The target is a KH domain-containing protein from an unclassified Spiroplasma.

Target sequence: MMNYINTVKILISPIVKDINNIQIRMLNENDNELEILIMTSDSDLARLIGKKGLIIDSICRLVNVKASREQKRIKVSLEAFNE

Starting antibody Fv, numbered sequentially along each chain: VH: EVQLQQFGAELVKPGASVKISCKASGYTFADYDIDWVKQSHGKSLEWIGDIFPFDGDTVYNQKFKGKATLTVDKSSSTAYMELRSLTSEDTAIYYCARSGRNGMYHWGQGTSVTVSS VL: DIVMTQSPSSLSVSAGEKVTMSCKSSQSLYDSDYGENYLAWYQQKPGQPPKLLISGASTRASGVPDRFTGSGSGTDFTLTISSVQAEDLAVYYCQNGYKSPYTFGAGTKLELK

The predicted pose of the binder on its target:
């Protein structure tokens, strides 16, 4: 089993300030598609989005490089805890 | 709902500076870029630059470097653009817009800047 | 700078007609790593700010009627209005969203008879 949650955690750890207060959850899974939700503080949400959304865009691309080898497609979603 | 509030008009003299504001509401201001766009009467749109309010990271169109300065005040959720050394060529409507990955999704109503003696 | 060329500069059509307008970029707007075209279309009605119609060359923005269709890739893009309504009187702009500066085309003005 590929641990996509651990892959996401590794990618975001150098970006966020409080990795221990971040929850990463699997929302949906079917044969070819997986949705991962990252829940963060408001300030870490901005860090993960980045200018022009480029940080979250890059995270999605890197996760999907791994996922494509297993013929899966990963959707990554971001929310703040108070949303 | 997302709103970007701009004042409608500024009349200024050549050589002066003007600072126009864009007050955001309905979303987390720090999370999204604010873009600024110039539209001269009867002309197309020109992208001036953008600013990411979280950290103040700013990118300018080279054409507007030295003319425009973009800043934000996160405590008031307000973006600012200062235009310096005004000439008649700076007479235009100036828009702010909240941008995402593939475009500018929400626009202010624009501030009309008129430079005349 | 990426130059955005729109044609025609203006169109005069009757309500209910199909309208097609072109946007060409001087460089490709396609990002092969992400598989997307960074091309946006805007509608600007008289006295109003521009409004986003299409992102990613073909994705309609929220609330945009399905008569608006974006297509094309790379350097050649098209906006189509399948059945023009009176409310579609506007200037339509395309924009490079791929590389700074994020340049606009000169616009296509749609007039209704």
């Amino acid at each position: 089993m590929m641990n996509y949650i651990n892959t996401v955690k590794i990618l975001i750890s150098p970006i966020v300030k409080d990795i221990n207060n971040i929850q990463i959850r699997m929302l949906n899974e079917n044969d070819n598609e997986l949705e991962i939700l990252i829940m963060t503080s408001d300030s870490d949400l901005a860090r993960l989005i980045g200018k022009k959304g480029l940080i979250i865009d890059s995270i999605c691309r890197l996760v999907n490089v791994k996922a494509s080898r297993e013929q899966k497609r990963i959707k990554v979603s971001l929310e703040a805890f108070n949303e | 709902e997302v709103q970007l509030q701009q004042f409608g008009a500024e009349l200024v003299k050549p050589g002066a500076s003007v600072k126009i504001s864009c007050k955001a509401s309905g979303y987390t201001f720090a999370d999204y870029d604010i873009d600024w766009v110039k539209q001269s009467h009867g002309k197309s749109l020109e992208w001036i630059g953008d600013i990411f309010p979280f950290d103040g990271d700013t990118v300018y169109n080279q054409k507007f470097k030295g003319k425009a300065t973009l800043t934000v005040d996160k405590s008031s959720s307000t973006a600012y653009m200062e235009l310096r050394s005004l000439t008649s060529e700076d007479t235009a409507i100036y828009y702010c817009a909240r941008s995402g990955r593939n475009g500018m999704y929400h626009w202010g109503q624009g501030t009309s800047v008129t430079v005349s003696s | 700078d990426i130059v955005m060329t729109q044609s025609p500069s203006s169109l005069s059509v009757s309500a209910g007609e199909k309208v097609t307008m072109s946007c060409k970029s001087s460089q490709s707007l396609y990002d092969s790593d992400y598989g997307e075209n960074y091309l946006a279309w805007y509608q600007q009605k008289p006295g109003q700010p521009p409004k986003l119609l299409i992102s990613g060359a073909s994705t309609r923005a929220s609330g945009v009627p399905d008569r608006f269709t974006g297509s094309g890739s790379g350097t050649d893009f098209t906006l189509t209005i399948s059945s023009v309504q009176a409310e579609d009187l506007a200037v339509y702009y395309c924009q490079n969203g791929y590389k700074s500066p994020y340049t606009f085309g000169a616009g296509t003005k749609l007039e209704l008879k």

Every structure and outcome here is a computational prediction, not a laboratory measurement.

## Mutant 1: light-chain A61E

Light-chain Ala61, in CDR-L2, has no lasting contact with the target. The binder carrying A61E is predicted to match the baseline (the best design so far, here the starting Fv) in binding, and the edit is not kept.

Glu61 does not engage the target either, which probably explains the tie. Elsewhere, light-chain Tyr34 gains a backbone hydrogen bond to target Arg61, while heavy-chain Arg101 loses its salt bridge to target Asp57.

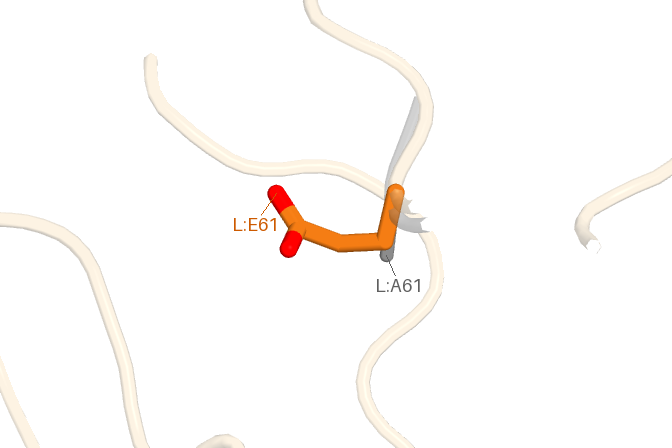
Light-chain A61E with the old binder overlaid on the new pose, the old side chain gray and the new orange; target residues, blue in other close-ups, are too distant to appear. Throughout, dashed lines are the polar contacts of just the one model drawn; the text follows the consensus of the predictions, so the two can differ.

## Mutant 2: heavy-chain D50N

Heavy-chain Asp50, in CDR-H2, forms salt bridges with target Lys51 and Lys52 and rests against the latter. With D50N, the binder is a weaker predicted hit than the baseline.

No reliable binding pose emerges. Asparagine keeps roughly the shape of aspartate but is neutral, so the likely cause is the loss of a negative charge serving two lysines.

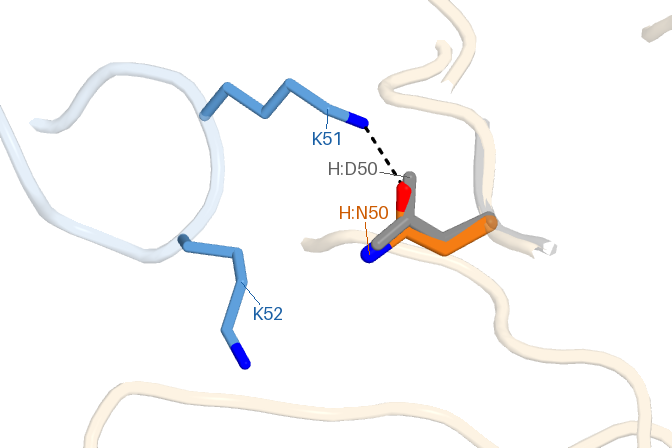
Heavy-chain D50N beside target Lys51 and Lys52.

## Mutant 3: heavy-chain A30P, D31R and D50Q, light-chain Y34Q

In heavy-chain CDR-H1, Ala30 grazes target Ala46 and Asp31 lies against target Ile49. Heavy-chain Asp50 pairs with the two lysines, and light-chain Tyr34, in CDR-L1, leans on target Asp57 and Arg61. Against the baseline, the mutant with all four edits loses on predicted affinity.

Its placement on the target is uncertain, and no edit can be singled out. D50Q does remove the same charge as D50N, which may be enough.

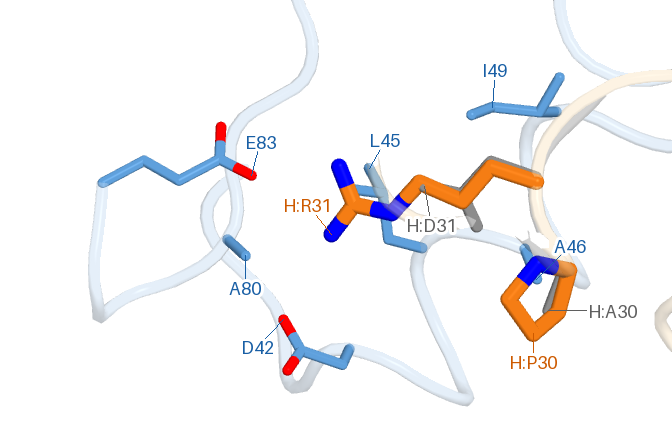
Heavy-chain D31R and A30P, overlaid on the baseline pose near target Asp42, Leu45, Ala46 and Ile49.

## Mutant 4: heavy-chain F54V

Heavy-chain Phe54, in CDR-H2, covers Ser43, Ala46 and Arg47 on a target helix. The binder carrying F54V is expected to bind less well than the baseline.

The prediction settles on no clear pose. A short, branched valine probably cannot span the helical surface that the ring covers.

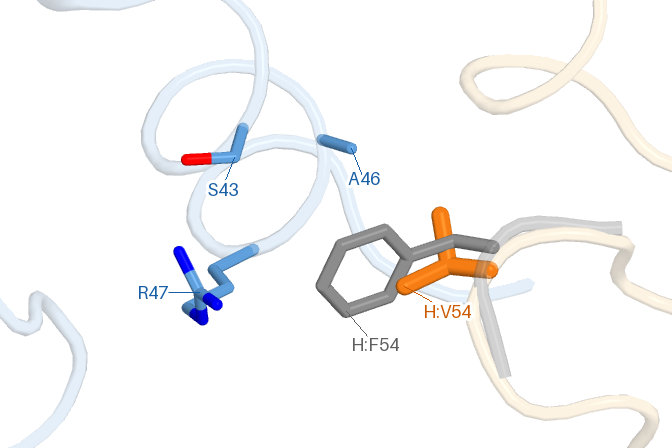
Heavy-chain F54V, overlaid on the baseline pose with target Ser43, Ala46 and Arg47.

## Mutant 5: heavy-chain D50Y, light-chain Y102L

Both positions border target Lys52: heavy-chain Asp50 pairs with it and with Lys51, while light-chain Tyr102, in CDR-L3, just brushes it. With D50Y and Y102L, the binder is a weaker computed hit than the baseline.

The new contacts cannot be read reliably. Putting a bulky neutral ring in place of the acid is a plausible cause, though Y102L may contribute.

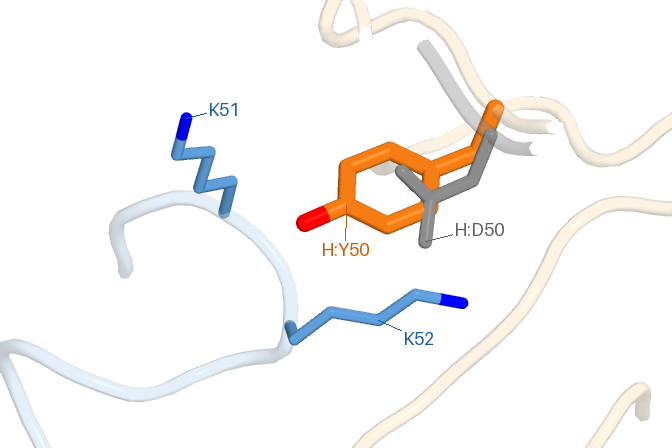
Heavy-chain D50Y beside target Lys51 and Lys52.

## Mutant 6: heavy-chain G100A

Heavy-chain Gly100, in CDR-H3, makes only glancing contact with target Lys52. Against the baseline, the G100A mutant wins on predicted affinity and becomes the new baseline.

Ala100 touches the lysine just as lightly, and light-chain Asp33 gains a backbone hydrogen bond to target Arg61. The contacts at the edited position do not explain the gain. Alanine allows fewer backbone conformations than glycine, so it may steady the loop.

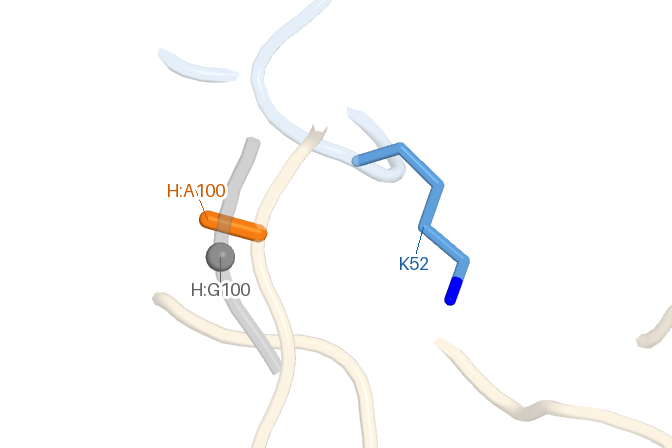
Heavy-chain G100A near target Lys52.

## Mutant 7: light-chain Y102R

Light-chain Tyr102 sits at the edge of contact with target Lys52. The binder carrying Y102R is predicted to bind far less well than the baseline.

It has no dependable pose. Arginine may repel the lysine or compete for the acids around it, and losing the ring may also disturb packing between the antibody chains. A residue with little target contact is not necessarily free to change.

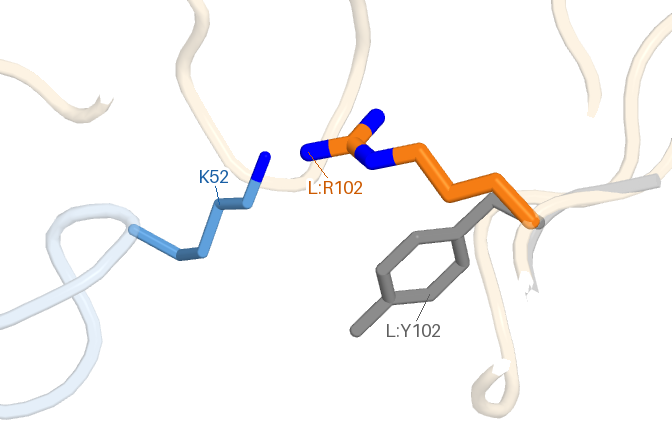
Light-chain Y102R, overlaid on the baseline pose near target Lys52.

## Mutant 8: heavy-chain D35E

Heavy-chain Asp35, in CDR-H1, forms another salt bridge to target Lys52. With D35E, the binder is a much weaker predicted hit than the baseline.

The complex is no longer modelled with confidence. The charge is unchanged, so geometry is the likely problem: one extra methylene may push the carboxylate out of position or crowd the lysine.

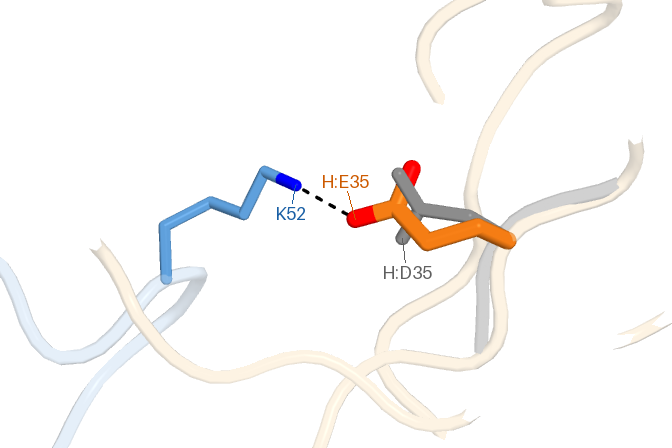
Heavy-chain D35E beside target Lys52.

## Mutant 9: heavy-chain D50L, light-chain Y34F

Heavy-chain Asp50 bridges the lysine pair. In this baseline, light-chain Tyr34 lies against target Asp57 and Arg61 and hydrogen-bonds to target Ser58. Against the baseline, the mutant with D50L and Y34F loses heavily on computed affinity.

No trustworthy pose results. Leucine cannot form salt bridges, and phenylalanine lacks the tyrosine hydroxyl. Mutant 2 makes the lost charge the likelier cause, but this pair does not separate the two.

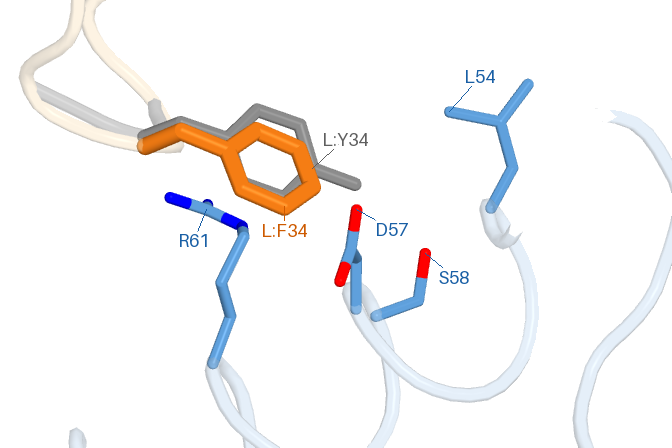
Light-chain Y34F, overlaid on the baseline pose with target Leu54, Asp57, Ser58 and Arg61.

## Mutant 10: heavy-chain V59P

Heavy-chain Val59, in CDR-H2, only skims target Lys51 in the baseline. The binder carrying V59P is expected to fall far short of the baseline in binding.

Its pose is unresolved, and so small a contact hardly explains the loss. Proline restricts the backbone and lacks an amide hydrogen, so it may distort the segment that presents heavy-chain Asp50, Phe52 and Asp57.

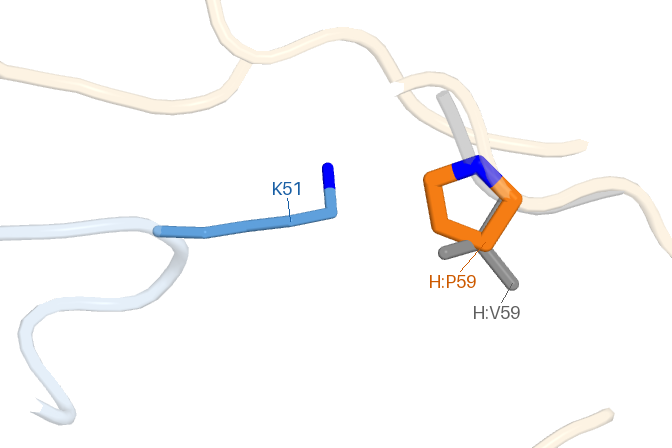
Heavy-chain V59P, overlaid on the baseline pose near target Lys51.

## Mutant 11: heavy-chain D50N

This edit now comes on top of G100A, with heavy-chain Asp50 still pairing with both target lysines. With D50N, the binder is a far weaker predicted hit than the baseline.

Again the binder cannot be placed reliably. A loss in two backgrounds strengthens the inference that an amide cannot stand in for this carboxylate.

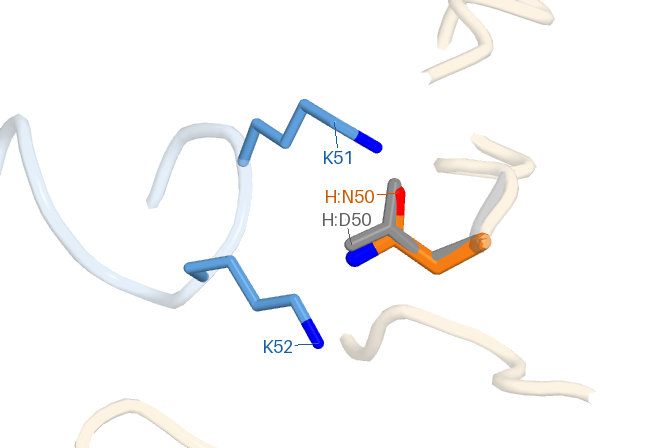
Heavy-chain D50N, overlaid on the baseline pose with target Lys51 and Lys52.

## Mutant 12: heavy-chain F54T and D57S

Heavy-chain Phe54 lies across target Ser43, Ala46 and Arg47. Nearby in CDR-H2, heavy-chain Asp57 rests on target Lys51 and makes a backbone hydrogen bond to it. Against the baseline, the mutant with F54T and D57S loses by a wide margin on modelled affinity.

The prediction offers no firm arrangement. Threonine, like valine, is probably too small to replace the ring, and serine may give the lysine less support. Their separate effects are unknown.

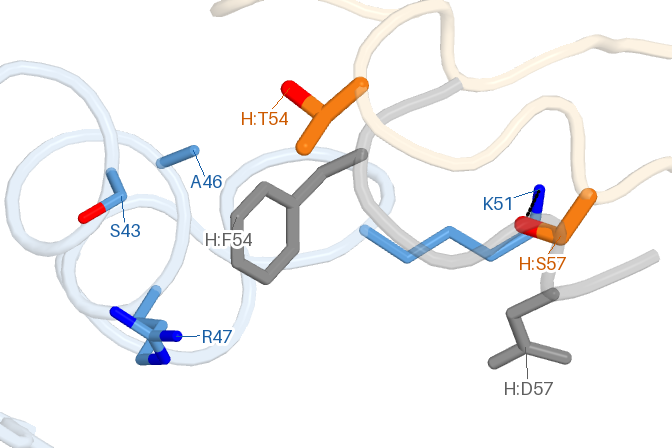
Heavy-chain F54T and D57S with target Ser43, Ala46, Arg47 and Lys51.

## Mutant 13: heavy-chain D50P

Here proline replaces heavy-chain Asp50, the partner of target Lys51 and Lys52. The binder carrying D50P is predicted to bind much more weakly than the baseline.

No convincing pose is found. The missing charge is again the likely reason, perhaps compounded by backbone strain.

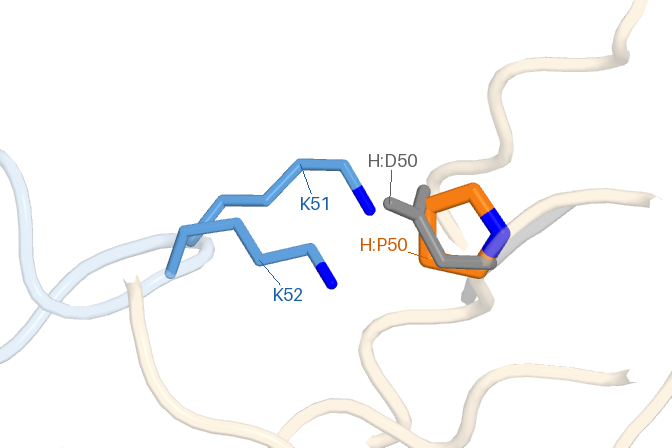
Heavy-chain D50P, overlaid on the baseline pose with target Lys51 and Lys52.

## Mutant 14: heavy-chain D31Y

Heavy-chain Asp31 touches target Ile49, a nonpolar neighbour for a charged residue. With D31Y, the binder is a stronger predicted hit than the baseline, and the edit is carried forward.

Tyr31 spreads over target Leu45, Ala46 and Ile49 and hydrogen-bonds to target Asp42. Tyrosine seems to suit both parts of this site, offering a ring to the hydrophobic helix face and a hydroxyl to the acid at its edge.

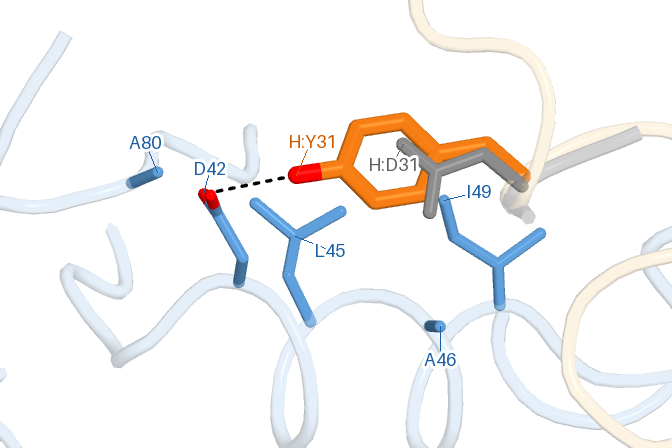
Heavy-chain D31Y with target Asp42, Leu45, Ala46, Ile49 and Ala80.

## Mutant 15: light-chain D33F and Y34F

In CDR-L1, light-chain Asp33 makes a backbone hydrogen bond to target Arg61. Its neighbour Tyr34 now contacts target Leu54 and Asp57 and hydrogen-bonds to target Ser58. Against the baseline, the mutant with D33F and Y34F wins on predicted affinity, and both edits are kept.

Phe33 retains the backbone bond and adds packing against target Ser58, Arg61 and Leu62. Phe34 gives up its hydrogen bond but lies along target Leu54, Asp57, Ser58 and Arg61. Heavy-chain Arg101 also regains its packing and salt bridge with target Asp57.

Broader coverage of this helix probably outweighs the lost hydroxyl, though neither edit can be credited alone. That Y34F is tolerated here points further toward D50L as the problem in mutant 9.

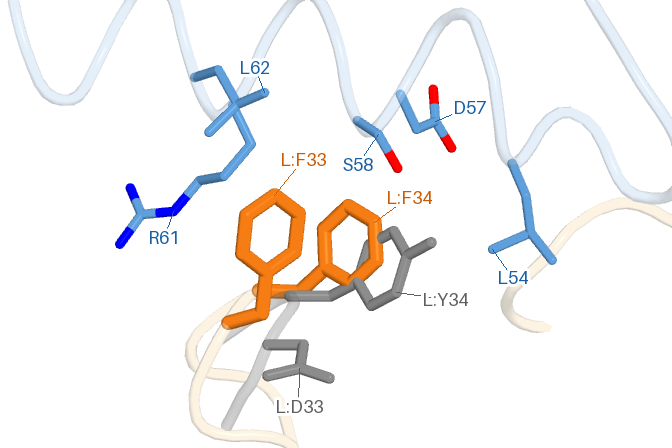
Light-chain D33F and Y34F with target Leu54, Asp57, Ser58, Arg61 and Leu62.

## Mutant 16: heavy-chain Y105H, light-chain G35E, Y38S and G97L

Heavy-chain Tyr105 sits in CDR-H3, light-chain Gly35 and Tyr38 in CDR-L1, and light-chain Gly97 in CDR-L3. None contacts the target consistently. The binder carrying all four edits is predicted to outperform the baseline in binding, and replaces it.

Only Glu35 reaches the target, lying against Arg61 and forming a salt bridge with it. This charge pair is the most visible explanation, but the other three edits could act indirectly through loop shape.

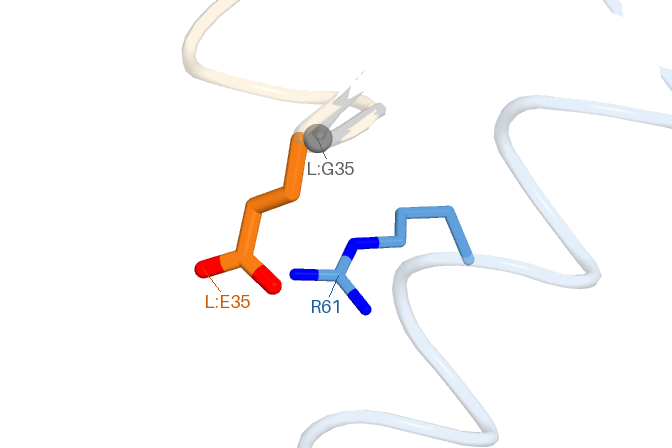
Light-chain G35E beside target Arg61.

## Mutant 17: heavy-chain Y31L and D50T

Heavy-chain Tyr31 covers target Leu45, Ala46 and Ile49 and hydrogen-bonds to target Asp42, while heavy-chain Asp50 holds both lysines. With Y31L and D50T, the binder is a far weaker computed hit than the baseline, and neither edit is kept.

Leu31 preserves the hydrophobic contacts but loses the hydrogen bond. Thr50 still touches target Lys52 but forms neither salt bridge. Target Lys51 also loses its salt bridge with heavy-chain Asp33, and heavy-chain Asp57 trades its backbone hydrogen bond to that lysine for a salt bridge. Disruption of the charge network fits every other replacement of Asp50, although Y31L may add to the loss.

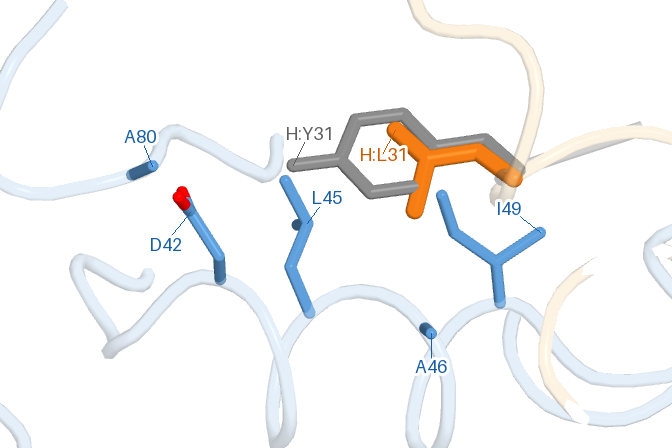
Heavy-chain Y31L with target Asp42, Leu45, Ala46, Ile49 and Ala80.

## What the predictions favor

The best design is mutant 16, predicted to bind far better than the starting Fv. It carries heavy-chain D31Y, G100A and Y105H, and light-chain D33F, Y34F, G35E, Y38S and G97L.

Final sequence: VH: EVQLQQFGAELVKPGASVKISCKASGYTFAYYDIDWVKQSHGKSLEWIGDIFPFDGDTVYNQKFKGKATLTVDKSSSTAYMELRSLTSEDTAIYYCARSARNGMHHWGQGTSVTVSS VL: DIVMTQSPSSLSVSAGEKVTMSCKSSQSLYDSFFEENSLAWYQQKPGQPPKLLISGASTRASGVPDRFTGSGSGTDFTLTISSVQAEDLAVYYCQNLYKSPYTFGAGTKLELK

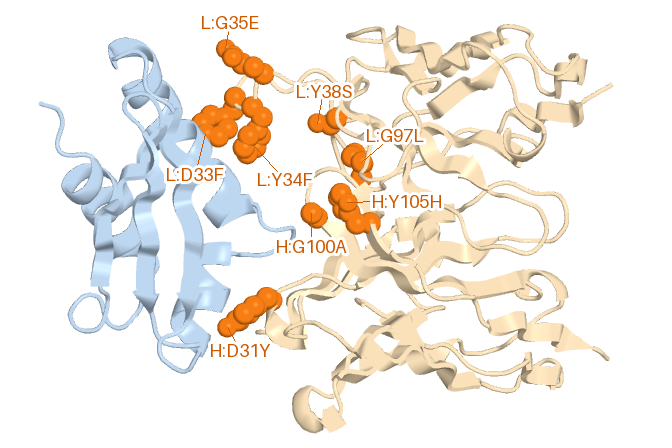
The whole final complex, with the target pale blue, the binder pale orange and side chains that differ from the start as orange spheres.

The predictions first favor a closely fitted acidic site for the target's loop residues Lys51 and Lys52. Heavy-chain Asp33, Asp35 and Asp50 supply the salt bridges, supported by heavy-chain Phe52, Asp57, Ser99 and Arg101. Position 50 appears to need its negative charge, and position 35 the short reach of aspartate.

On the flanking helices, they favor aromatic rings with polar partners alongside. Heavy-chain Tyr31 and Phe54 cover the target surface from Asp42 to Ile49, with the tyrosine bonding to Asp42. Light-chain Phe33 and Phe34 cover the surface from Leu54 to Leu62, where heavy-chain Arg101 pairs with target Asp57 and light-chain Glu35 with target Arg61. The gains with those light-chain residues come only from combined edits, whereas alanine is favored over glycine at heavy-chain position 100 in its own right.

The changes to avoid, on these predictions, are neutralizing heavy-chain Asp50, lengthening heavy-chain Asp35, shrinking heavy-chain Phe54, placing proline at heavy-chain position 50 or 59, and bringing arginine near target Lys52 at light-chain position 102.